Mutating a minibinder against a phage T4 protein

The target was the uncharacterized 9.2 kDa protein in the Gp55-nrdG intergenic region of Enterobacteria phage T4.

Target sequence: MNPESKLSQRIAEERAKFFQNMKHNGIEDEVFLNWFWNNKYAACEGALSLSVAMMYEGWKGAKKFSLRASAFLDNKILT

Starting binder sequence: FSDSDLSKKEQKLLFKGFKQVVKAGDTSLDEAKEVYKKIMSSSDLSPKAKEHLAEMFEFYLNLIKEMVNNN

Here is the predicted structure of the unmutated complex.
């Protein structure tokens, strides 16, 4: 099989280890974990614990804010 | 982005400070900005830790912008 298949297998194994490690440390939101893997993981170069925890807190806060902002927009239209 | 530049005590203070900013954002973005400014003006965090906090606050604001605009 070609080298791309071996690289894809190694990437999948690394992703699985990352997900397991994060869930072991209490970060279990798979939407966040997929986003982090796709967007930030390579930039962090494996030195992850504080940065991931802070980004997860920001992620949760932004989600709450966006839900509340949508409710305010609905109320503003009614008033 | 490297955690090795900060002591464990300073990492805890940085994380606690960012959580306070995000929690204030549950009330309003203006409140989050006020808490952020207070922490950045204090002497509790080194300049390096404040750089990390600034990066995380920018990240938080950009996430809010994306989530509001895309939802």
């Amino acid at each position: 099989m070609n080298p791309e298949s071996k690289l894809s297998q190694r990437i999948a194994e690394e992703r699985a280890k990352f997900f397991q490690n994060m869930k072991h440390n209490g970060i279990e939101d798979e939407v966040f974990l997929n986003w982090f893997w796709n967007n930030k993981y390579a930039a962090c170069e494996g030195a992850l614990s504080l940065s991931v925890a802070m980004m997860y807190e920001g992620w949760k806060g932004a989600k709450k804010f966006s839900l509340r902002a949508s409710a305010f927009l609905d109320n503003k239209i009614l008033t | 982005f490297s955690d090795s530049d900060l002591s464990k005590k300073e990492q805890k203070l940085l994380f606690k400070g960012f959580k306070q900013v995000v929690k204030a954002g549950d009330t309003s973005l203006d409140e989050a900005k006020e808490v952020y400014k207070k922490i950045m003006s204090s002497s509790d965090l080194s300049p390096k830790a404040k750089e990390h906090l600034a990066e995380m606050f920018e990240f938080y604001l950009n996430l809010i912008k994306e989530m509001v605009n895309n939802n």

Every structure here, and every gain, loss or tie in binding, was computed rather than measured.

Mutant 1. L14F and D26N altered the binder's first helix, where Leu14 lay against target Met54 and the backbone of Asp26 hydrogen-bonded to target Arg68. Predicted binding resembled that of the starting binder, which remained the working design. Phe14 added target Leu50, and Asn26 touched target Lys64 while keeping the backbone bond, which needs no particular side chain. Contacts lost elsewhere, with target Glu57 and Ser66, may have offset these additions.

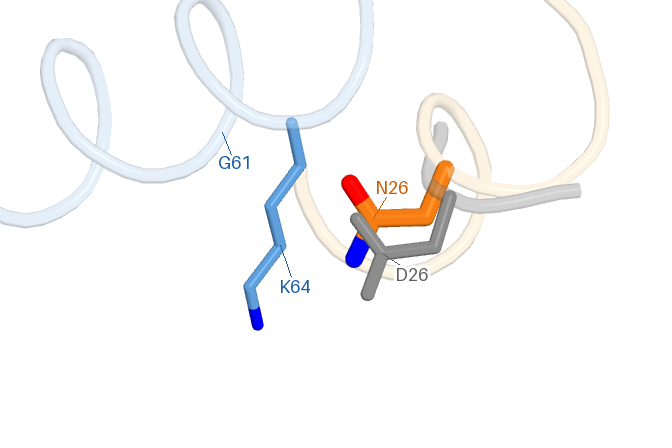
D26N near target Gly61 and Lys64, with the old side chain in gray, the new one in orange and target residues in blue. The close-ups each come from a single predicted structure, whose polar contacts are dashed; the description keeps to bonds found in a majority of the models.

Mutant 2. F18I changed a first-helix ring that touched target Met54, Glu57 and Gly58, and F59W a third-helix ring that touched target Trp35 and Met55. The mutant was expected to bind about as well as the working design, and was set aside. Ile18 kept only Met54, whereas the larger Trp59 added target Gly58 and Trp59. Packing gained at one site perhaps balanced packing lost at the other.

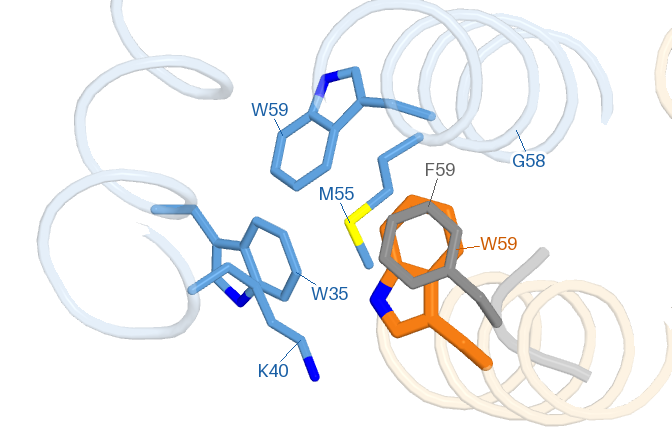
F59W among target Trp35, Lys40, Met55, Gly58 and Trp59.

Mutant 3. D3E and S4K lay in the binder's N-terminal loop, where Asp3 touched target Leu50 and hydrogen-bonded to its backbone, and Ser4 had no regular partner. By prediction, this mutant probably bound slightly better, and it became the working design. Glu3 added hydrogen bonds to the backbone and side chain of target Ser51, Lys4 stayed free, and binder His52 met target Met54. Glutamate's extra methylene may have brought its carboxylate within reach of more donors, although neither mutation was tested alone.

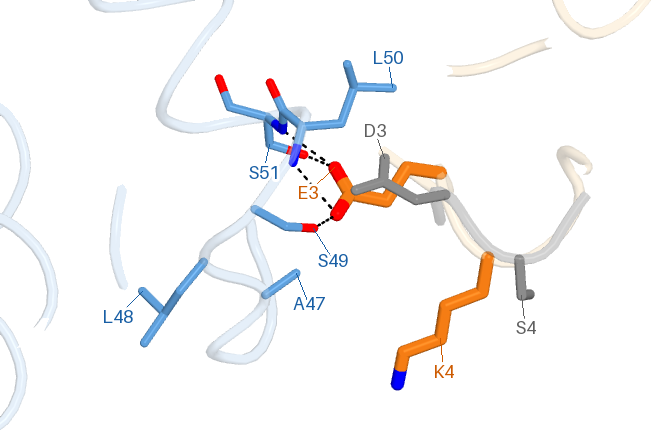
D3E and S4K beside the target stretch from Ala47 to Ser51.

Mutant 4. Q11L and F15I replaced first-helix residues that both touched target Leu50, with Phe15 also covering Ala53, Met54 and Glu57. The computation gave essentially unaltered binding, and neither mutation was kept. Leu11 had no lasting contact and Ile15 reached only Met54, while the backbone of binder Gly25 gained a hydrogen bond to target Arg68. The contacts did not readily explain why losing so much packing cost so little.

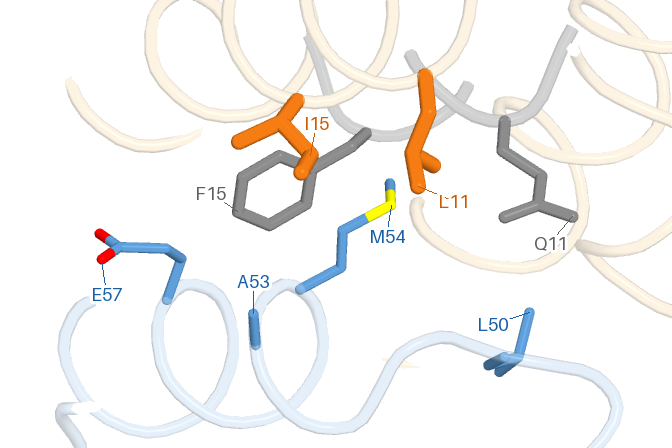
F15I and Q11L with target Leu50, Ala53, Met54 and Glu57.

Mutant 5. L29F, in the second helix, and V68L, in the third, enlarged two residues that rested on target Phe65, with Val68 also touching target Ser66. Relative to the working design, the modelled interaction was neither stronger nor weaker, so the pair was dropped. Phe29 added target Ile77, and Leu68 left its old partners for target Leu73 and Ile77. Hydrophobic packing seemed to have shifted toward the target's C-terminus without improving.

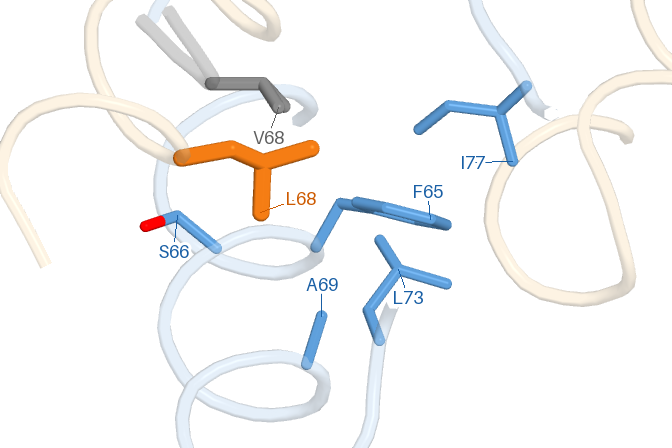
V68L with target Phe65, Ser66, Ala69, Leu73 and Ile77.

Mutant 6. L29F returned with V68Y, again replacing the leucine and valine that flanked target Phe65. The target was predicted to find this mutant a much unchanged partner, and the working design stood. Phe29 touched target Phe65 and Leu78, Tyr68 met target Ala69 and Ile77, and binder Asp30 formed a salt bridge with target Lys76. This edge apparently had room for rings, but contacts lost by binder Phe15 and Phe18 may have cancelled any benefit.

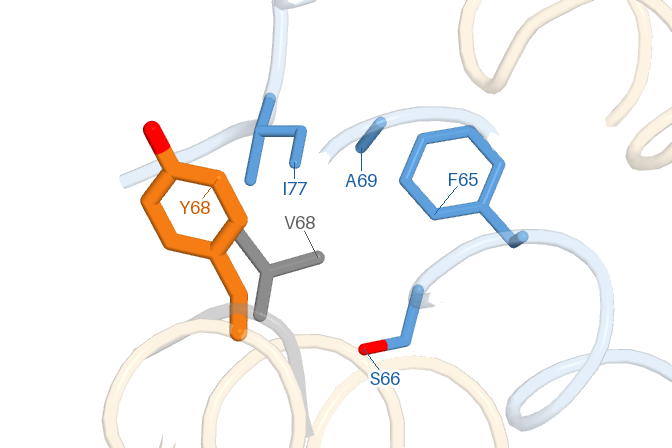
V68Y with target Phe65, Ser66, Ala69 and Ile77.

Mutant 7. V22K, at a first-helix valine touching target Glu57, was paired with V68Y, at the valine touching target Phe65 and Ser66. Predicted binding trailed that of the working design by a wide margin, and both were discarded. The binder could not be placed reliably, leaving no new contacts to read. Because Tyr68 had been tolerated alongside Phe29, suspicion fell on Lys22 or on the combination. A nearby glutamate does not guarantee that a long, charged lysine will fit where a compact valine sat.

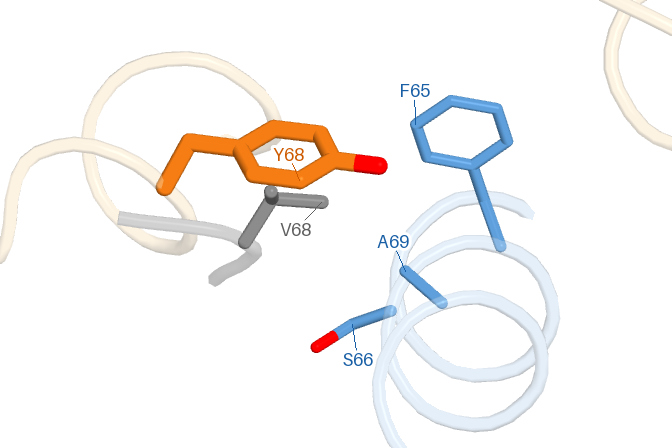
V68Y with target Phe65, Ser66 and Ala69.

Mutant 8. H52F and Y60F removed polar groups from two third-helix rings: His52 touched target Met54, and Tyr60 lay over target Gly58 and Gly61. The mutant was expected to bind slightly more tightly than the working design, and took its place. Phe52 spread across target Leu50, Ser51 and Met54, Phe60 added target Ala62, and binder Glu3 gained a hydrogen bond to the backbone of target Ser49. Glycines leave a shallow patch on a helix where a ring can lie. Nonpolar rings plausibly suited both that patch and the greasy surface near Met54, but the credit belonged to the pair.

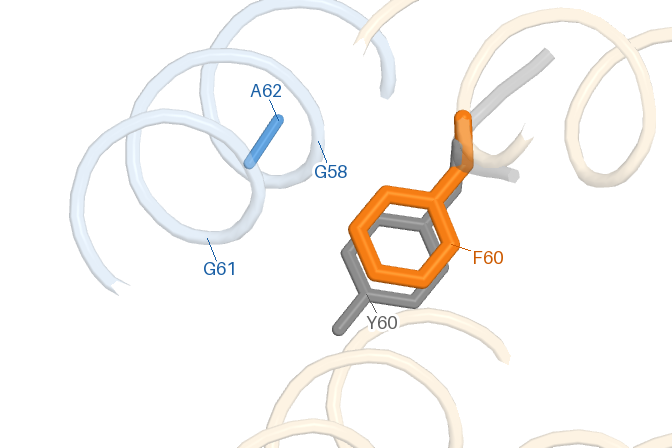
Y60F over target Gly58, Gly61 and Ala62.

Mutant 9. F18I and K19R changed first-helix neighbours, with Phe18 then touching target Met54 and Gly58, and Lys19 touching target Glu57. In the model, the mutant probably bound about equally well, and it was not adopted. Ile18 again held only Met54, while Arg19 made a salt bridge with Glu57. That bridge may have compensated for the missing ring, or both may have mattered little, since water competes for surface charges.

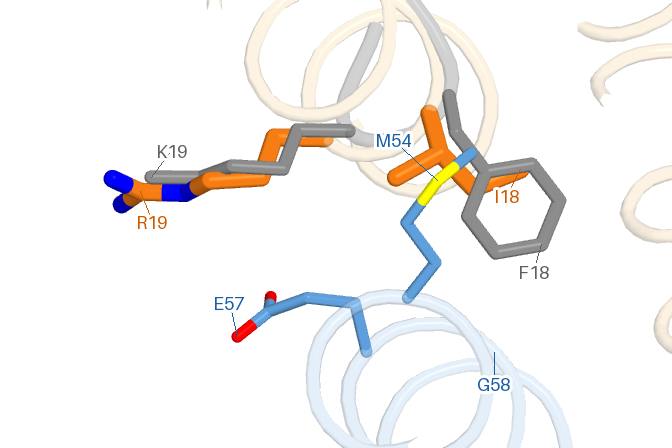
F18I and K19R facing target Met54, Glu57 and Gly58.

Mutant 10. E3D shortened the loop residue that touched target Leu48 and hydrogen-bonded along Ser49 to Ser51, and M56F replaced a third-helix methionine lying against target Met54 and Met55. Computed binding was about the same, so the working design stayed. Asp3 lost the hydrogen bonds and merely touched target Leu50, while Phe56 added target Ser51. Either the ring made up for the lost bonds, or they were worth less than they appeared.

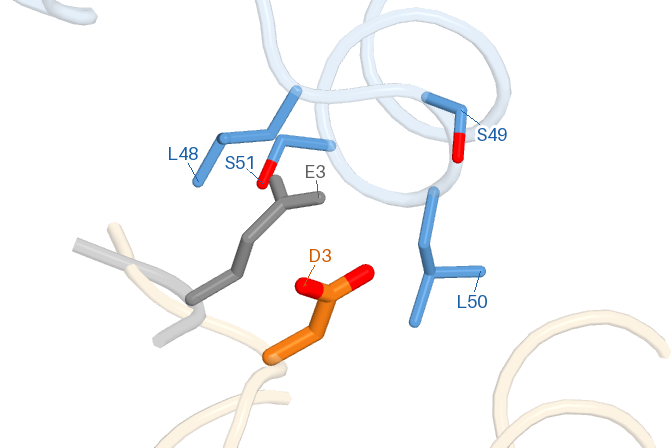
E3D beside target Leu48, Ser49, Leu50 and Ser51.

Mutant 11. F1M replaced the binder's first residue, which touched target Met55, and I64A trimmed a third-helix side chain set against target Ala62 and Phe65. Together they made the predicted interaction stronger, and this mutant became the working design. Met1 had no settled partner and Ala64 kept only Ala62, but binder Glu3 gained target Ala47 and binder Met56 gained target Ser51. Less bulk may have let the binder seat itself more comfortably, though the contacts did not establish this or show which mutation mattered.

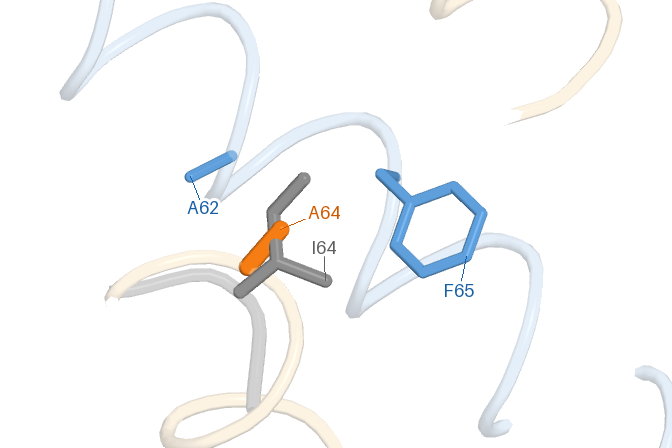
I64A with target Ala62 and Phe65.

Mutant 12. L6M changed a loop residue that only grazed target Leu50, and M67I a third-helix residue that reached target Trp59, Ala62 and Lys63. The target was predicted to find this mutant a far looser partner, and it was rejected. Met6 remained marginal, while Ile67 gave up Trp59 and Lys63, kept Ala62 and added target Ser66. Shorter and branched near the backbone, isoleucine probably could not match methionine's flexible reach, although L6M could also have contributed.

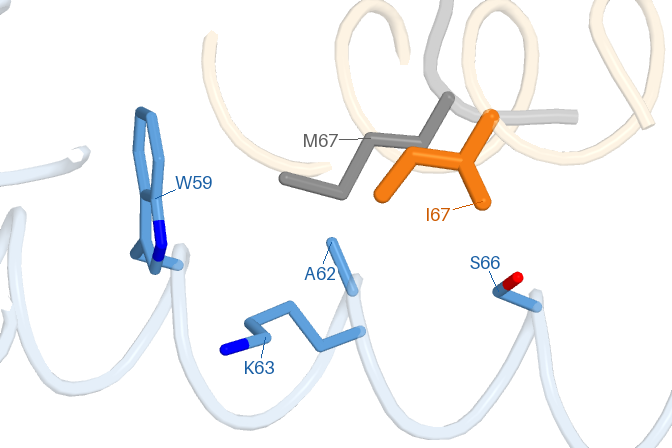
M67I among target Trp59, Ala62, Lys63 and Ser66.

Mutant 13. L14W enlarged the first-helix leucine against target Met54, and N71L replaced the binder's last residue, which hydrogen-bonded to target Ser70. Modelled binding fell far behind that of the working design, and neither mutation was retained. No trustworthy arrangement of the complex emerged. Tryptophan may have been too large where phenylalanine had earlier been tolerated, and a leucine side chain cannot hydrogen-bond, but the two effects could not be separated.

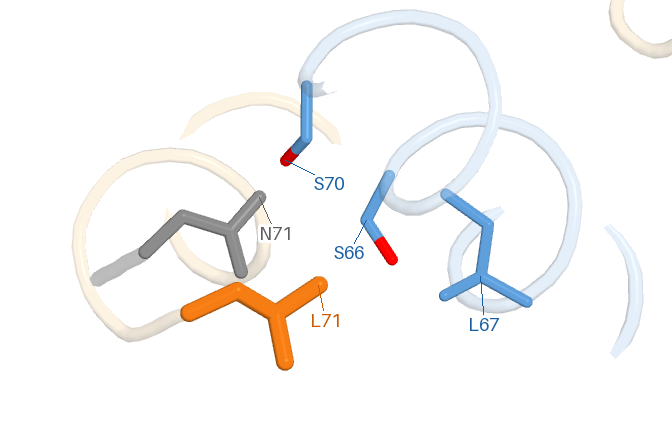
N71L near target Ser66, Leu67 and Ser70.

Mutant 14. D26E lengthened a residue with a salt bridge to target Lys64 and a backbone hydrogen bond to target Arg68, while M56F replaced the methionine touching target Ser51, Met54 and Met55. The mutant was expected to bind less tightly than the working design, and was dropped. Phe56 kept the same partners, and Glu26 kept the bridge but lost the Arg68 bond. Binder Glu3 also lost part of its hold on target Ala47 to Ser49. Since M56F had appeared in a neutral pair, D26E was the likelier cause, though the ring may have disturbed the binder's loop both times.

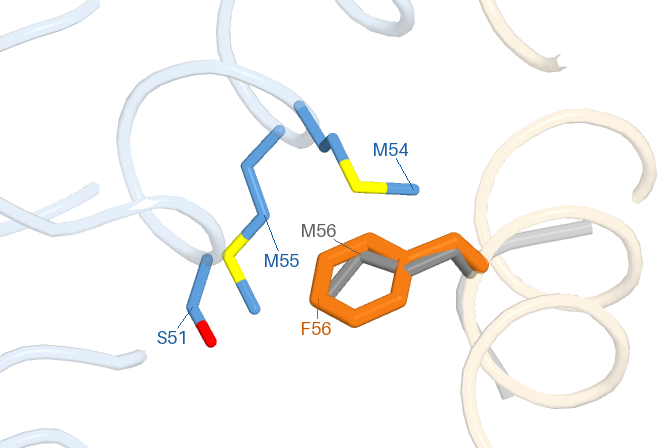
M56F against target Ser51, Met54 and Met55.

Mutant 15. E3V removed the carboxylate from the loop residue that hydrogen-bonded along target Ser49 to Ser51, and V22Y enlarged the valine beside target Glu57. The computation gave far weaker binding, and the working design was kept. The binder's position was too uncertain to assign contacts. Valine could not supply glutamate's side-chain bonds, but their loss had been tolerated in mutant 10, so crowding by Tyr22 was also a plausible cause.

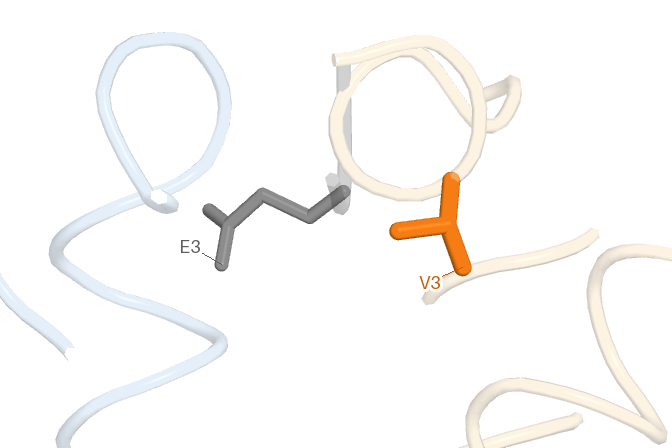
E3V, with the old binder laid onto the new pose and no target residue near enough to draw.

Mutant 16. F18Y added a hydroxyl to the ring against target Met54 and Gly58, and K48L changed a third-helix lysine with no consistent target contact. The pair made the predicted interaction slightly weaker and was not carried forward. Tyr18 kept the same partners, Leu48 found none, and binder Val22 lost target Glu57, while binder Asp26 gained a salt bridge with target Arg68. A partly buried hydroxyl or an exposed leucine might have carried a small cost, but the contacts gave no clear answer.

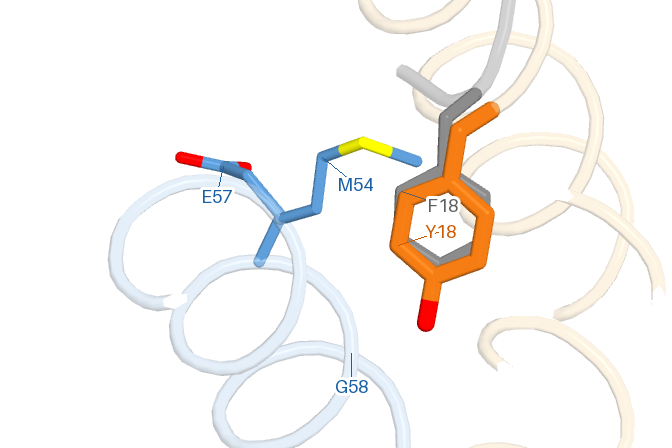
F18Y with target Met54, Glu57 and Gly58.

Mutant 17. S2I changed a loop serine that brushed target Ala47, and F60H replaced the ring covering target Gly58, Gly61 and Ala62. Relative to the working design, the modelled interaction was far weaker, and the mutant was discarded. Ile2 only skimmed target Glu45 and Ala47, while His60 kept the old partners and hydrogen-bonded to the Gly58 backbone. That bond probably failed to repay the cost of stripping water from a polar ring, although S2I was not ruled out.

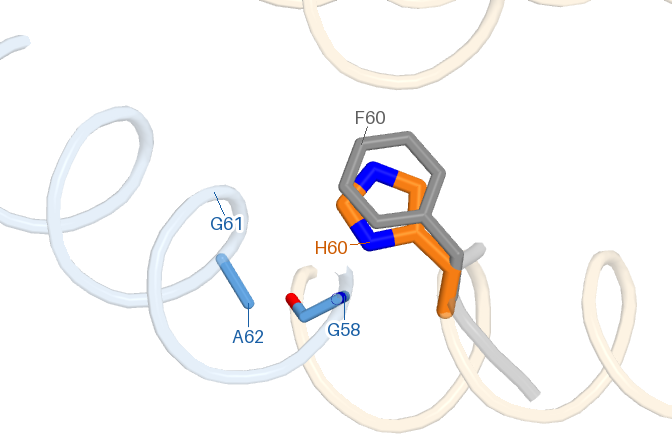
F60H over target Gly58, Gly61 and Ala62.

The best design overall was mutant 11, which carried F1M, D3E, S4K, H52F, Y60F and I64A. It was predicted to bind far better than the starting binder, and its interface was modelled with moderate confidence.

Final binder sequence: MSEKDLSKKEQKLLFKGFKQVVKAGDTSLDEAKEVYKKIMSSSDLSPKAKEFLAEMFEFFLNLAKEMVNNN

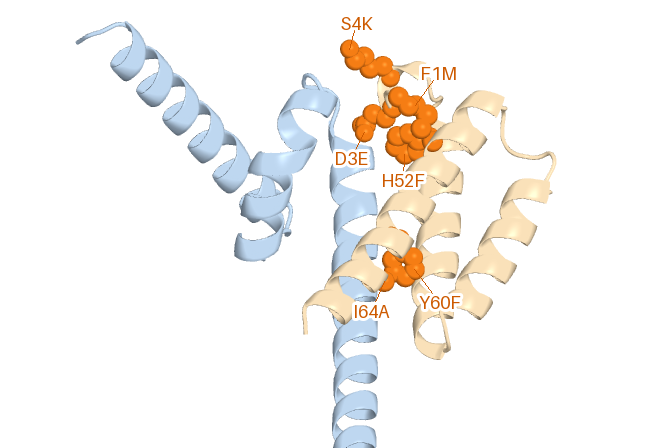
The final complex, with the target in pale blue, the binder in pale orange and side chains that differ from the start as orange spheres.

The predictions favored a largely nonpolar binder face along the target helix from Leu50 to Phe65. Binder Leu14, Phe15, Phe18, Phe52 and Met56 surrounded target Met54, while binder Phe59 met target Trp35, and binder Leu63 and Met67 met target Trp59. The preferred side chains were phenylalanine at binder positions 52 and 60, a small residue at 64, a flexible methionine at 67 and a compact valine at 22. Polar contacts flanked this core, with binder Glu3 bonding along target Ser49 to Ser51 and binder Asp26 engaging target Lys64 and Arg68.

Because mutations came in pairs, each preference remained an inference. With that caution, the predictions favored avoiding lysine or tyrosine at binder position 22, histidine at 60, isoleucine at 67, tryptophan at 14, glutamate at 26, and nonpolar replacements at 3 and 71. Larger side chains at 29, 59 and 68 reached more of the target but brought no predicted gain in the pairs tried.